Biochemist: The target is the ribosomal silencing factor RsfS from Alphaproteobacteria. What is its site like?

Structural biologist: It spans exposed hydrophobic side chains on strands and helices, bordered by acidic residues and a serine-containing loop. Every structure and binding effect we discuss is computed, not measured.

Biochemist: Here is the target: MSINTEGRKADTPGQSPVESSQPGHASTEALEELIVAALEDDKAEDIVAIDLSGKSSVTDTMIIASGRSNRHVGAIADHVIRKLKEEGHGSAKVEGLKTCDWVLIDAGDVVVHLFRPEVRDFYDLEKMWSVSPDSLS

And the starting 92-residue minibinder: SNLERYMRIFLAILHFELRRLLERIPPGDEAAKERAAREFAEIYVRLARRHGVETVDVEEVKRLFLEAYERGLTGEEAGREMMREFRRRLRQ

The predicted pose of the binder on its target:
């Protein structure tokens, strides 16, 4: 949310210049919206989206969410994968479906990490990517 | 065991990063190659620290990345080689 400054929020509509001639940005936003909607439909917990601009050269957004059980993580993952296929993103690469204590879905400009809570706490990717590398504690 | 669980996840995250970084280096672009190697090494260092490896030879990680690129390894192949080296260090 607070990408550059804490006074500005990404989820407040109403001011973006919609006539931008950069369709790639619109594609990333649409992909993010599709994935978040699927996560919400399946009751994924603690959904966080992190803007990786300037931090990753290969992905624009990282979405992190939790499932209450391995079965729940697997169900969420299956739903996201199905939605990606339905909307023309069927080439997504997926890791971790055999165990579902963690699943990674690589949809190109957006990457999704689905975690059991203890695995999420162990890696703490939110903190790893949310702060400047120079100021990491 | 928890060790094997987290090592499996670590390898999978490395596979993802290696695949994406190796695939995006244009042939002949030395600056992109160096930047990708440095980006990978930074990711590797942060993840390795979660596994209790506090000292990582950053230049060796960069060299392994660059060798994988020059050999045309997939992210999966490169990840397996790097994990083999990581396991040796963990046992020391």
């Amino acid at each position: 949310m607070s990408i550059n400054t804490e006074g500005r929020k990404a989820d407040t509509p109403g001011q973006s210049p919609v006539e931008s001639s950069q369709p790639g940005h619109a594609s990333t936003e649409a992909l993010e919206e599709l994935i978040v909607a699927a996560l919400e439909d399946d009751k994924a917990e603690d959904i966080v989206a992190i803007d990786l601009s300037g931090k990753s050269s290969v992905t624009d957004t990282m979405i992190i969410a939790s499932g209450r059980s391995n079965r729940h993580v697997g169900a969420i993952a299956d739903h996201v994968i199905r939605k990606l296929k339905e909307e023309g993103h069927g080439s997504a690469k997926v890791e971790g479906l055999k165990t579902c204590d963690w699943v990674l879905i690589d949809a190109g400009d957006v990457v999704v990490h689905l975690f059991r809570p203890e695995v999420r706490d162990f890696y703490d990717l939110e903190k790893m990517w949310s702060v400047s590398p120079d100021s990491l504690s | 065991s928890n060790l094997e669980r987290y090592m499996r996840i670590f390898l999978a995250i490395l596979h993802f990063e290696l695949r994406r970084l190796l695939e995006r280096i244009p042939p002949g672009d030395e600056a992109a190659k160096e930047r990708a190697a440095r980006e990978f090494a930074e990711i590797y260092v942060r993840l390795a620290r979660r596994h209790g490896v506090e000292t990582v030879d950053v230049e060796e990680v960069k060299r392994l990345f660059l060798e994988a690129y020059e050999r045309g390894l997939t992210g999966e192949e490169a990840g397996r080689e790097m994990m083999r080296e990581f396991r040796r260090r963990l046992r020391q």

What does R46F do, on the binder's second helix?

Structural biologist: It is expected to help, and becomes the incumbent. Arginine hydrogen-bonds to the backbone of target M128 and touches P133; phenylalanine lies against target D124, K127 and M128. Removing a positive charge near lysine and methionine may matter as much as adding the ring.

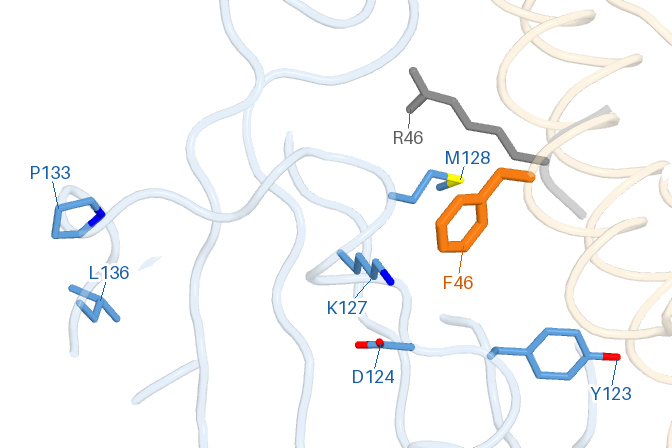
R46F beside target D124, K127 and M128, with the old side chain gray, the new orange and target residues blue. In every panel, a dashed line is a polar contact in that particular model; the text counts only contacts that most of the models share.

Biochemist: And E42F, a turn away?

Structural biologist: No real change is expected, so the incumbent stays. Glutamate has no steady partner, while phenylalanine reaches a largely nonpolar patch including target M128, W129, P133 and L136. The contacts don't explain why that brings no gain.

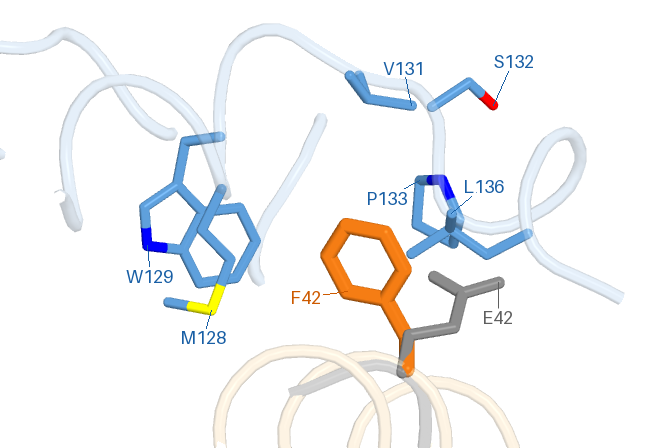
E42F with target M128, W129, P133 and L136.

Biochemist: What about R5K, on the first helix?

Structural biologist: That swap is predicted to be neutral and isn't kept. Lysine still touches target D101 but loses arginine's salt bridges to D101 and E118, suggesting they contribute little.

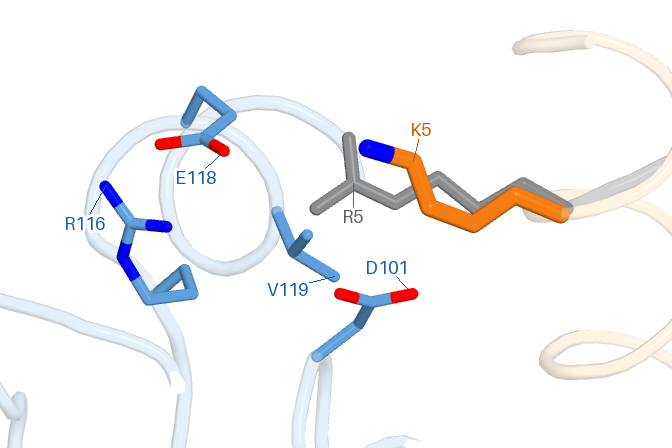
R5K near target D101 and E118.

Biochemist: Further along that helix, I13H?

Structural biologist: This one is expected to hurt. Isoleucine rests against target W102, whereas histidine meets target L125 instead. A more polar side chain probably suits this hydrophobic surface poorly.

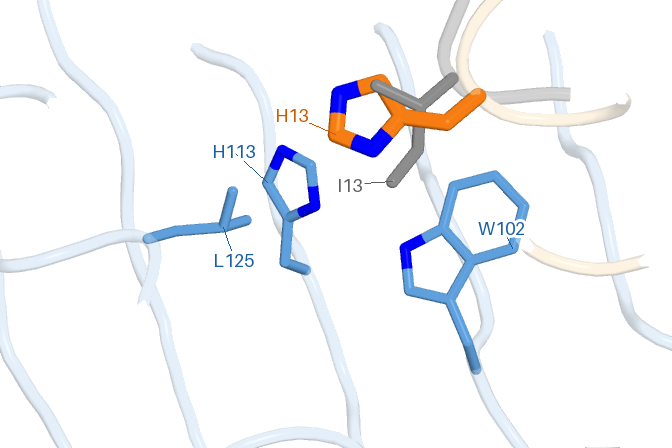
I13H with target W102 and L125.

Biochemist: Next door, A12S?

Structural biologist: Predicted binding holds steady, and alanine stays. Both side chains touch target W102, so a small residue seems adequate, with or without a hydroxyl.

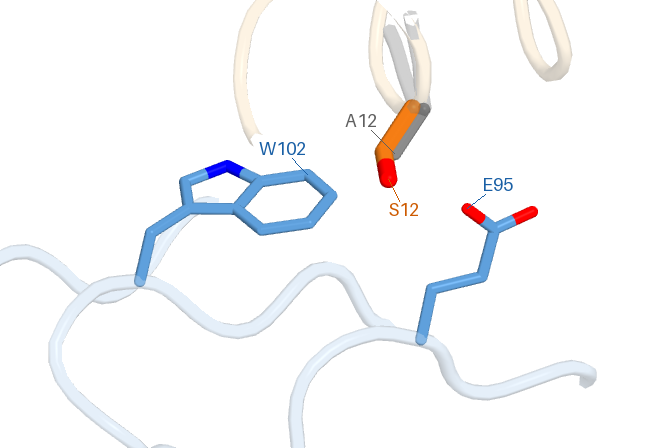
A12S beside target E95 and W102.

Biochemist: How does L47A fare, on the second helix?

Structural biologist: Trimming it is expected to hurt. Leucine sits against target Y123, which alanine cannot reach, and binder Y6 and F10 each lose an interaction with that tyrosine too. Leucine's bulk likely holds this cluster together.

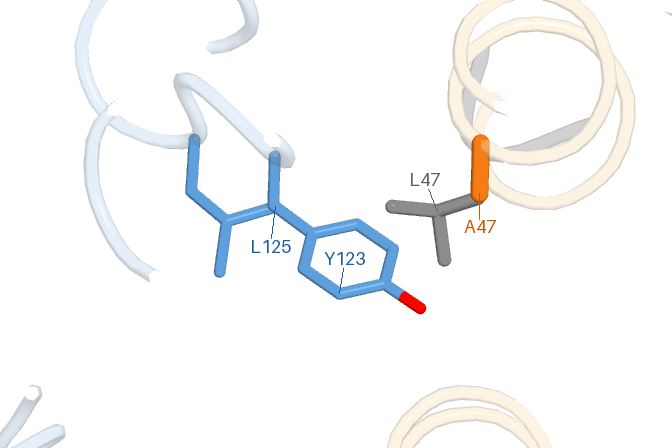
L47A with target Y123 and L125.

Biochemist: Suppose a variant combines E42F, H51L and G79A.

Structural biologist: It is expected to make little difference and isn't adopted. F42 again covers target M128 and W129. On the same helix, L51 keeps contact with target F122 but loses histidine's hydrogen bond to Y123. Position 79, on the fourth helix, has no steady target contact either way. Gains and losses could be cancelling.

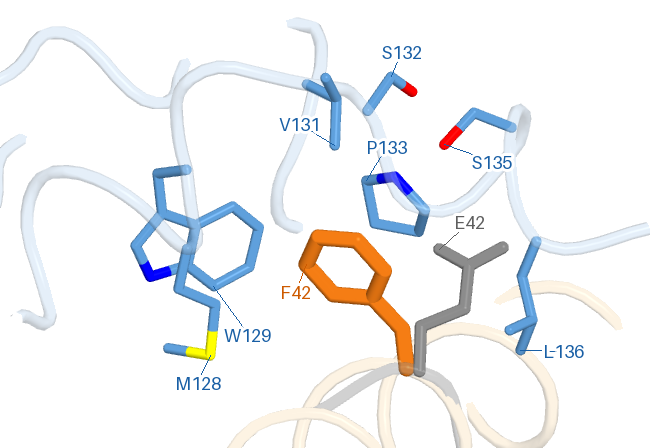
E42F from this combination, with target M128, W129, V131 and P133.

Biochemist: What if R5E reverses that position's charge?

Structural biologist: The prediction is essentially unchanged, as is the incumbent. Glutamate gives up both salt bridges to target D101 and E118 and finds no stable replacement. Again, those pairs look dispensable.

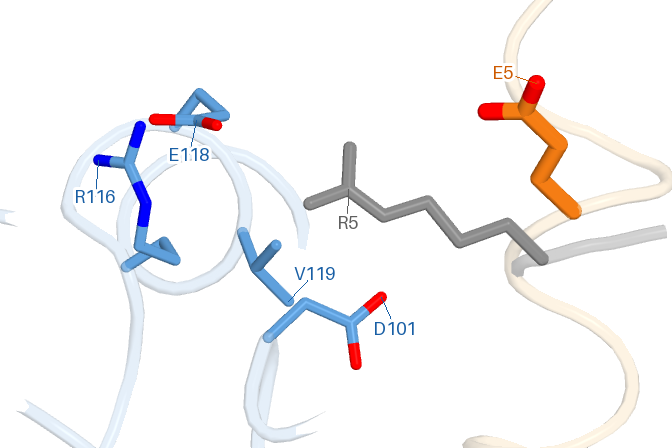
R5E near target D101, R116 and E118.

Biochemist: And R5E together with F16L and F46S?

Structural biologist: That variant is expected to hurt badly. Besides the lost salt bridges, L16 on the first helix keeps target L104 and D106 but loses V111, and S46 retains only target M128. Since R5E alone is tolerated, suspicion falls on the two lost rings, though neither is isolated.

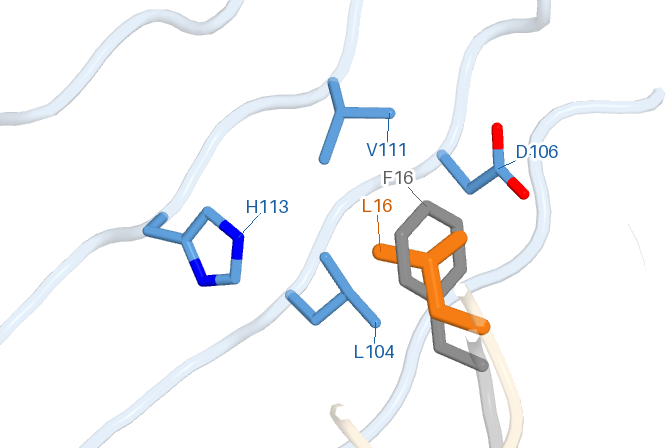
F16L with target L104, D106 and V111.

Biochemist: How about L21Y, E42F and V56I?

Structural biologist: Together they are expected to help, and all three enter the incumbent. Y21, on the first helix, touches target V58 as leucine does. F42 covers target M128, W129, P133 and L136, while binder loop position 56 still has no steady target contact. Binder R20 gains a hydrogen bond to target T59, and binder R24 one to the backbone of target V58. A better fit along that target loop may contribute, but no single swap earns the credit.

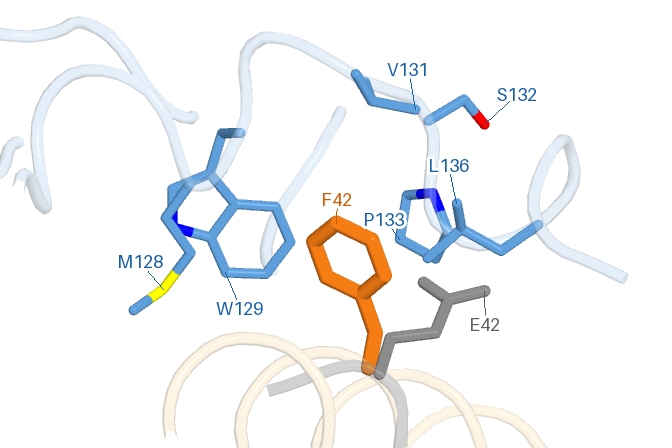
E42F in this variant, beside target M128, W129, P133 and L136.

Biochemist: From there, Y6W, Y21W and R50K?

Structural biologist: The combination is expected to hurt. W6, on the first helix, keeps tyrosine's partners and adds target E118. W21 leaves target V58 for K55 and S56. K50, on the second helix, loses arginine's hold on target F122 and Y123, only grazing D124 and M128. The binder also shifts, perhaps to accommodate larger rings or because an anchor is gone.

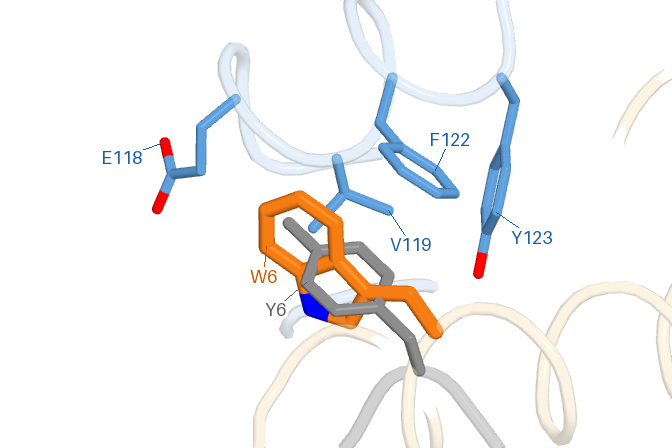
Y6W with target E118, V119, F122 and Y123.

Biochemist: What does F46V do?

Structural biologist: It is expected neither to help nor to hurt, so phenylalanine stays. The ring touches target D124, L125, K127 and M128, and valine only M128. The wider contact seems unnecessary in this incumbent.

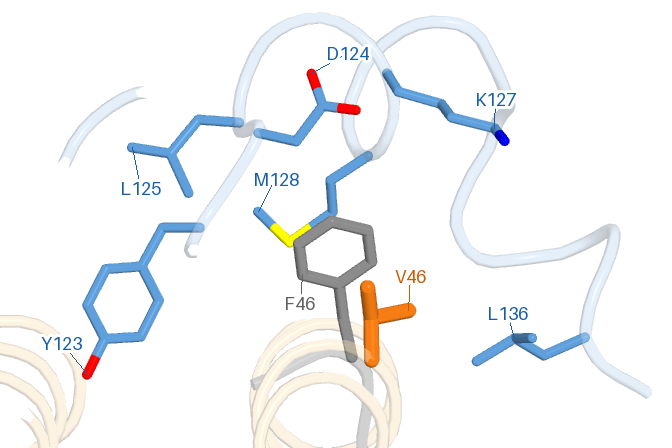
F46V beside target D124, L125, K127 and M128.

Biochemist: And R5K, E23D and E39M together?

Structural biologist: They are expected to hurt a great deal. K5 keeps only the salt bridge to target D101, and D23 on the first helix brushes target K93, where glutamate has no steady contact. On the second helix, E39 hydrogen-bonds to the backbone and side chain of target S57; methionine loses both and meets target L136 as the binder repositions. Losing that polar anchor is a plausible cause, but it isn't isolated.

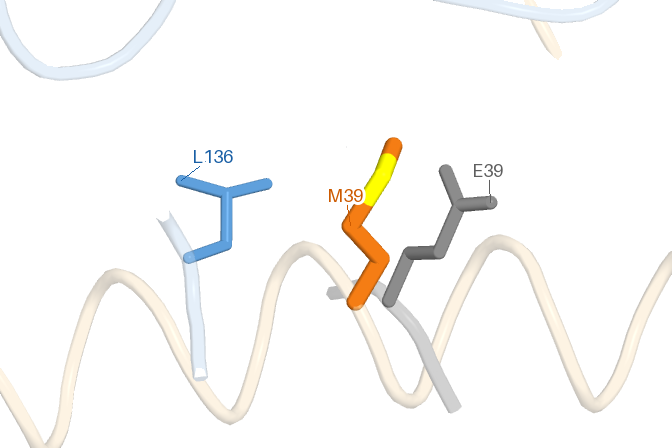
E39M near target L136, with the old binder laid onto the new pose.

Biochemist: What about F46A?

Structural biologist: Predicted binding is about level, and the incumbent stands. Like valine, alanine keeps only target M128. Perhaps R46F helps mainly by removing arginine, or perhaps binder F42 now compensates by covering M128. The variant containing F46S lacks F42 and has other swaps, so it cannot settle this.

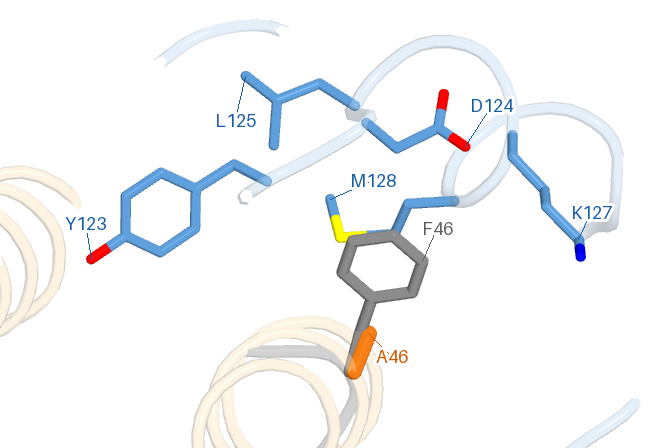
F46A with target D124, L125, K127 and M128.

Biochemist: And R24S, on the first helix?

Structural biologist: On its own, it is expected to hurt severely. Arginine lies along target V58 and hydrogen-bonds to its backbone. Serine bonds to target S57 instead, the binder moves, and distant binder R5 loses its salt bridge to target E118. Arginine's reach probably helps set the whole orientation.

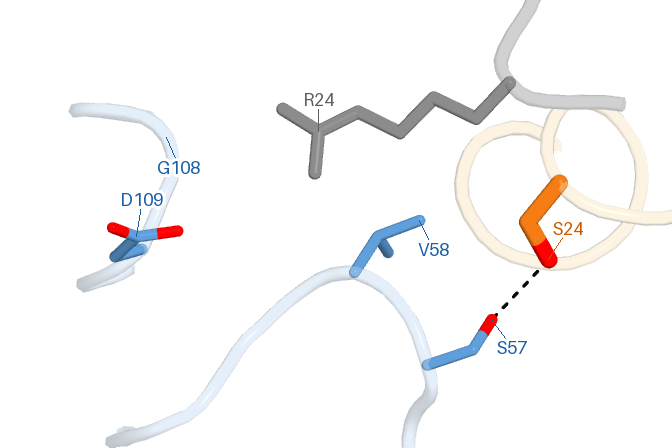
R24S beside target S57, V58 and G108.

Biochemist: How does F16I turn out?

Structural biologist: No appreciable effect is expected, and it isn't carried forward. Isoleucine keeps target L104 and trades D106 and V111 for E95 and W102. The strand surface apparently accepts more than one hydrophobic shape.

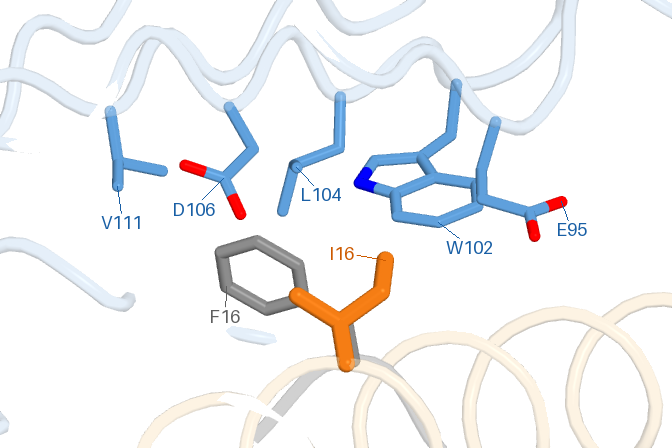
F16I with target E95, W102, L104, D106 and V111.

Biochemist: Which design is best overall?

Structural biologist: The one carrying L21Y, E42F, R46F and V56I. It is predicted to bind far better than the start, with a confidently modelled interface.

Its sequence is: SNLERYMRIFLAILHFELRRYLERIPPGDEAAKERAAREFAFIYVFLARRHGVETIDVEEVKRLFLEAYERGLTGEEAGREMMREFRRRLRQ

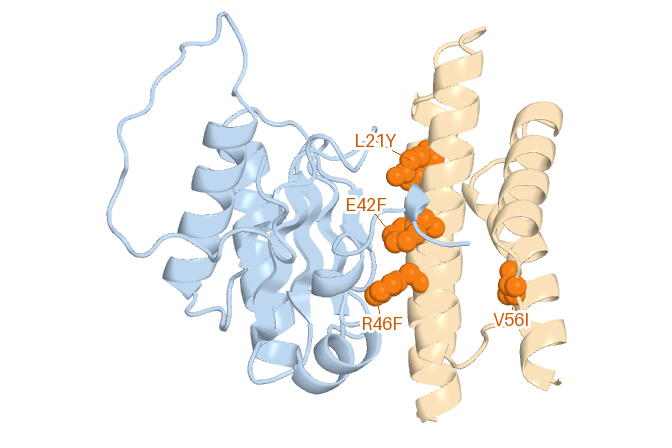
The final complex, with the target pale blue, the binder pale orange and side chains that differ from the start as orange spheres.

Biochemist: So what does this target want from a binder?

Structural biologist: The predictions favor two helices with a hydrophobic center: binder I13 against target W102, and binder L47 against target Y123. They also favor polar anchors on the target loop around S57 and V58, most clearly the long arginine at binder position 24, and probably glutamate at 39. Binder Y21 and F42 are favored in combination with I56.

Binder position 16 accepts phenylalanine or isoleucine, and 46 accepts large or small nonpolar side chains, at least with F42 present. Charge at position 5 matters little. The predictions argue against histidine at 13 and against shortening 24 or 47. Less certainly, they disfavor methionine at 39, combining L16 with S46, and pairing tryptophans at 6 and 21 with lysine at 50.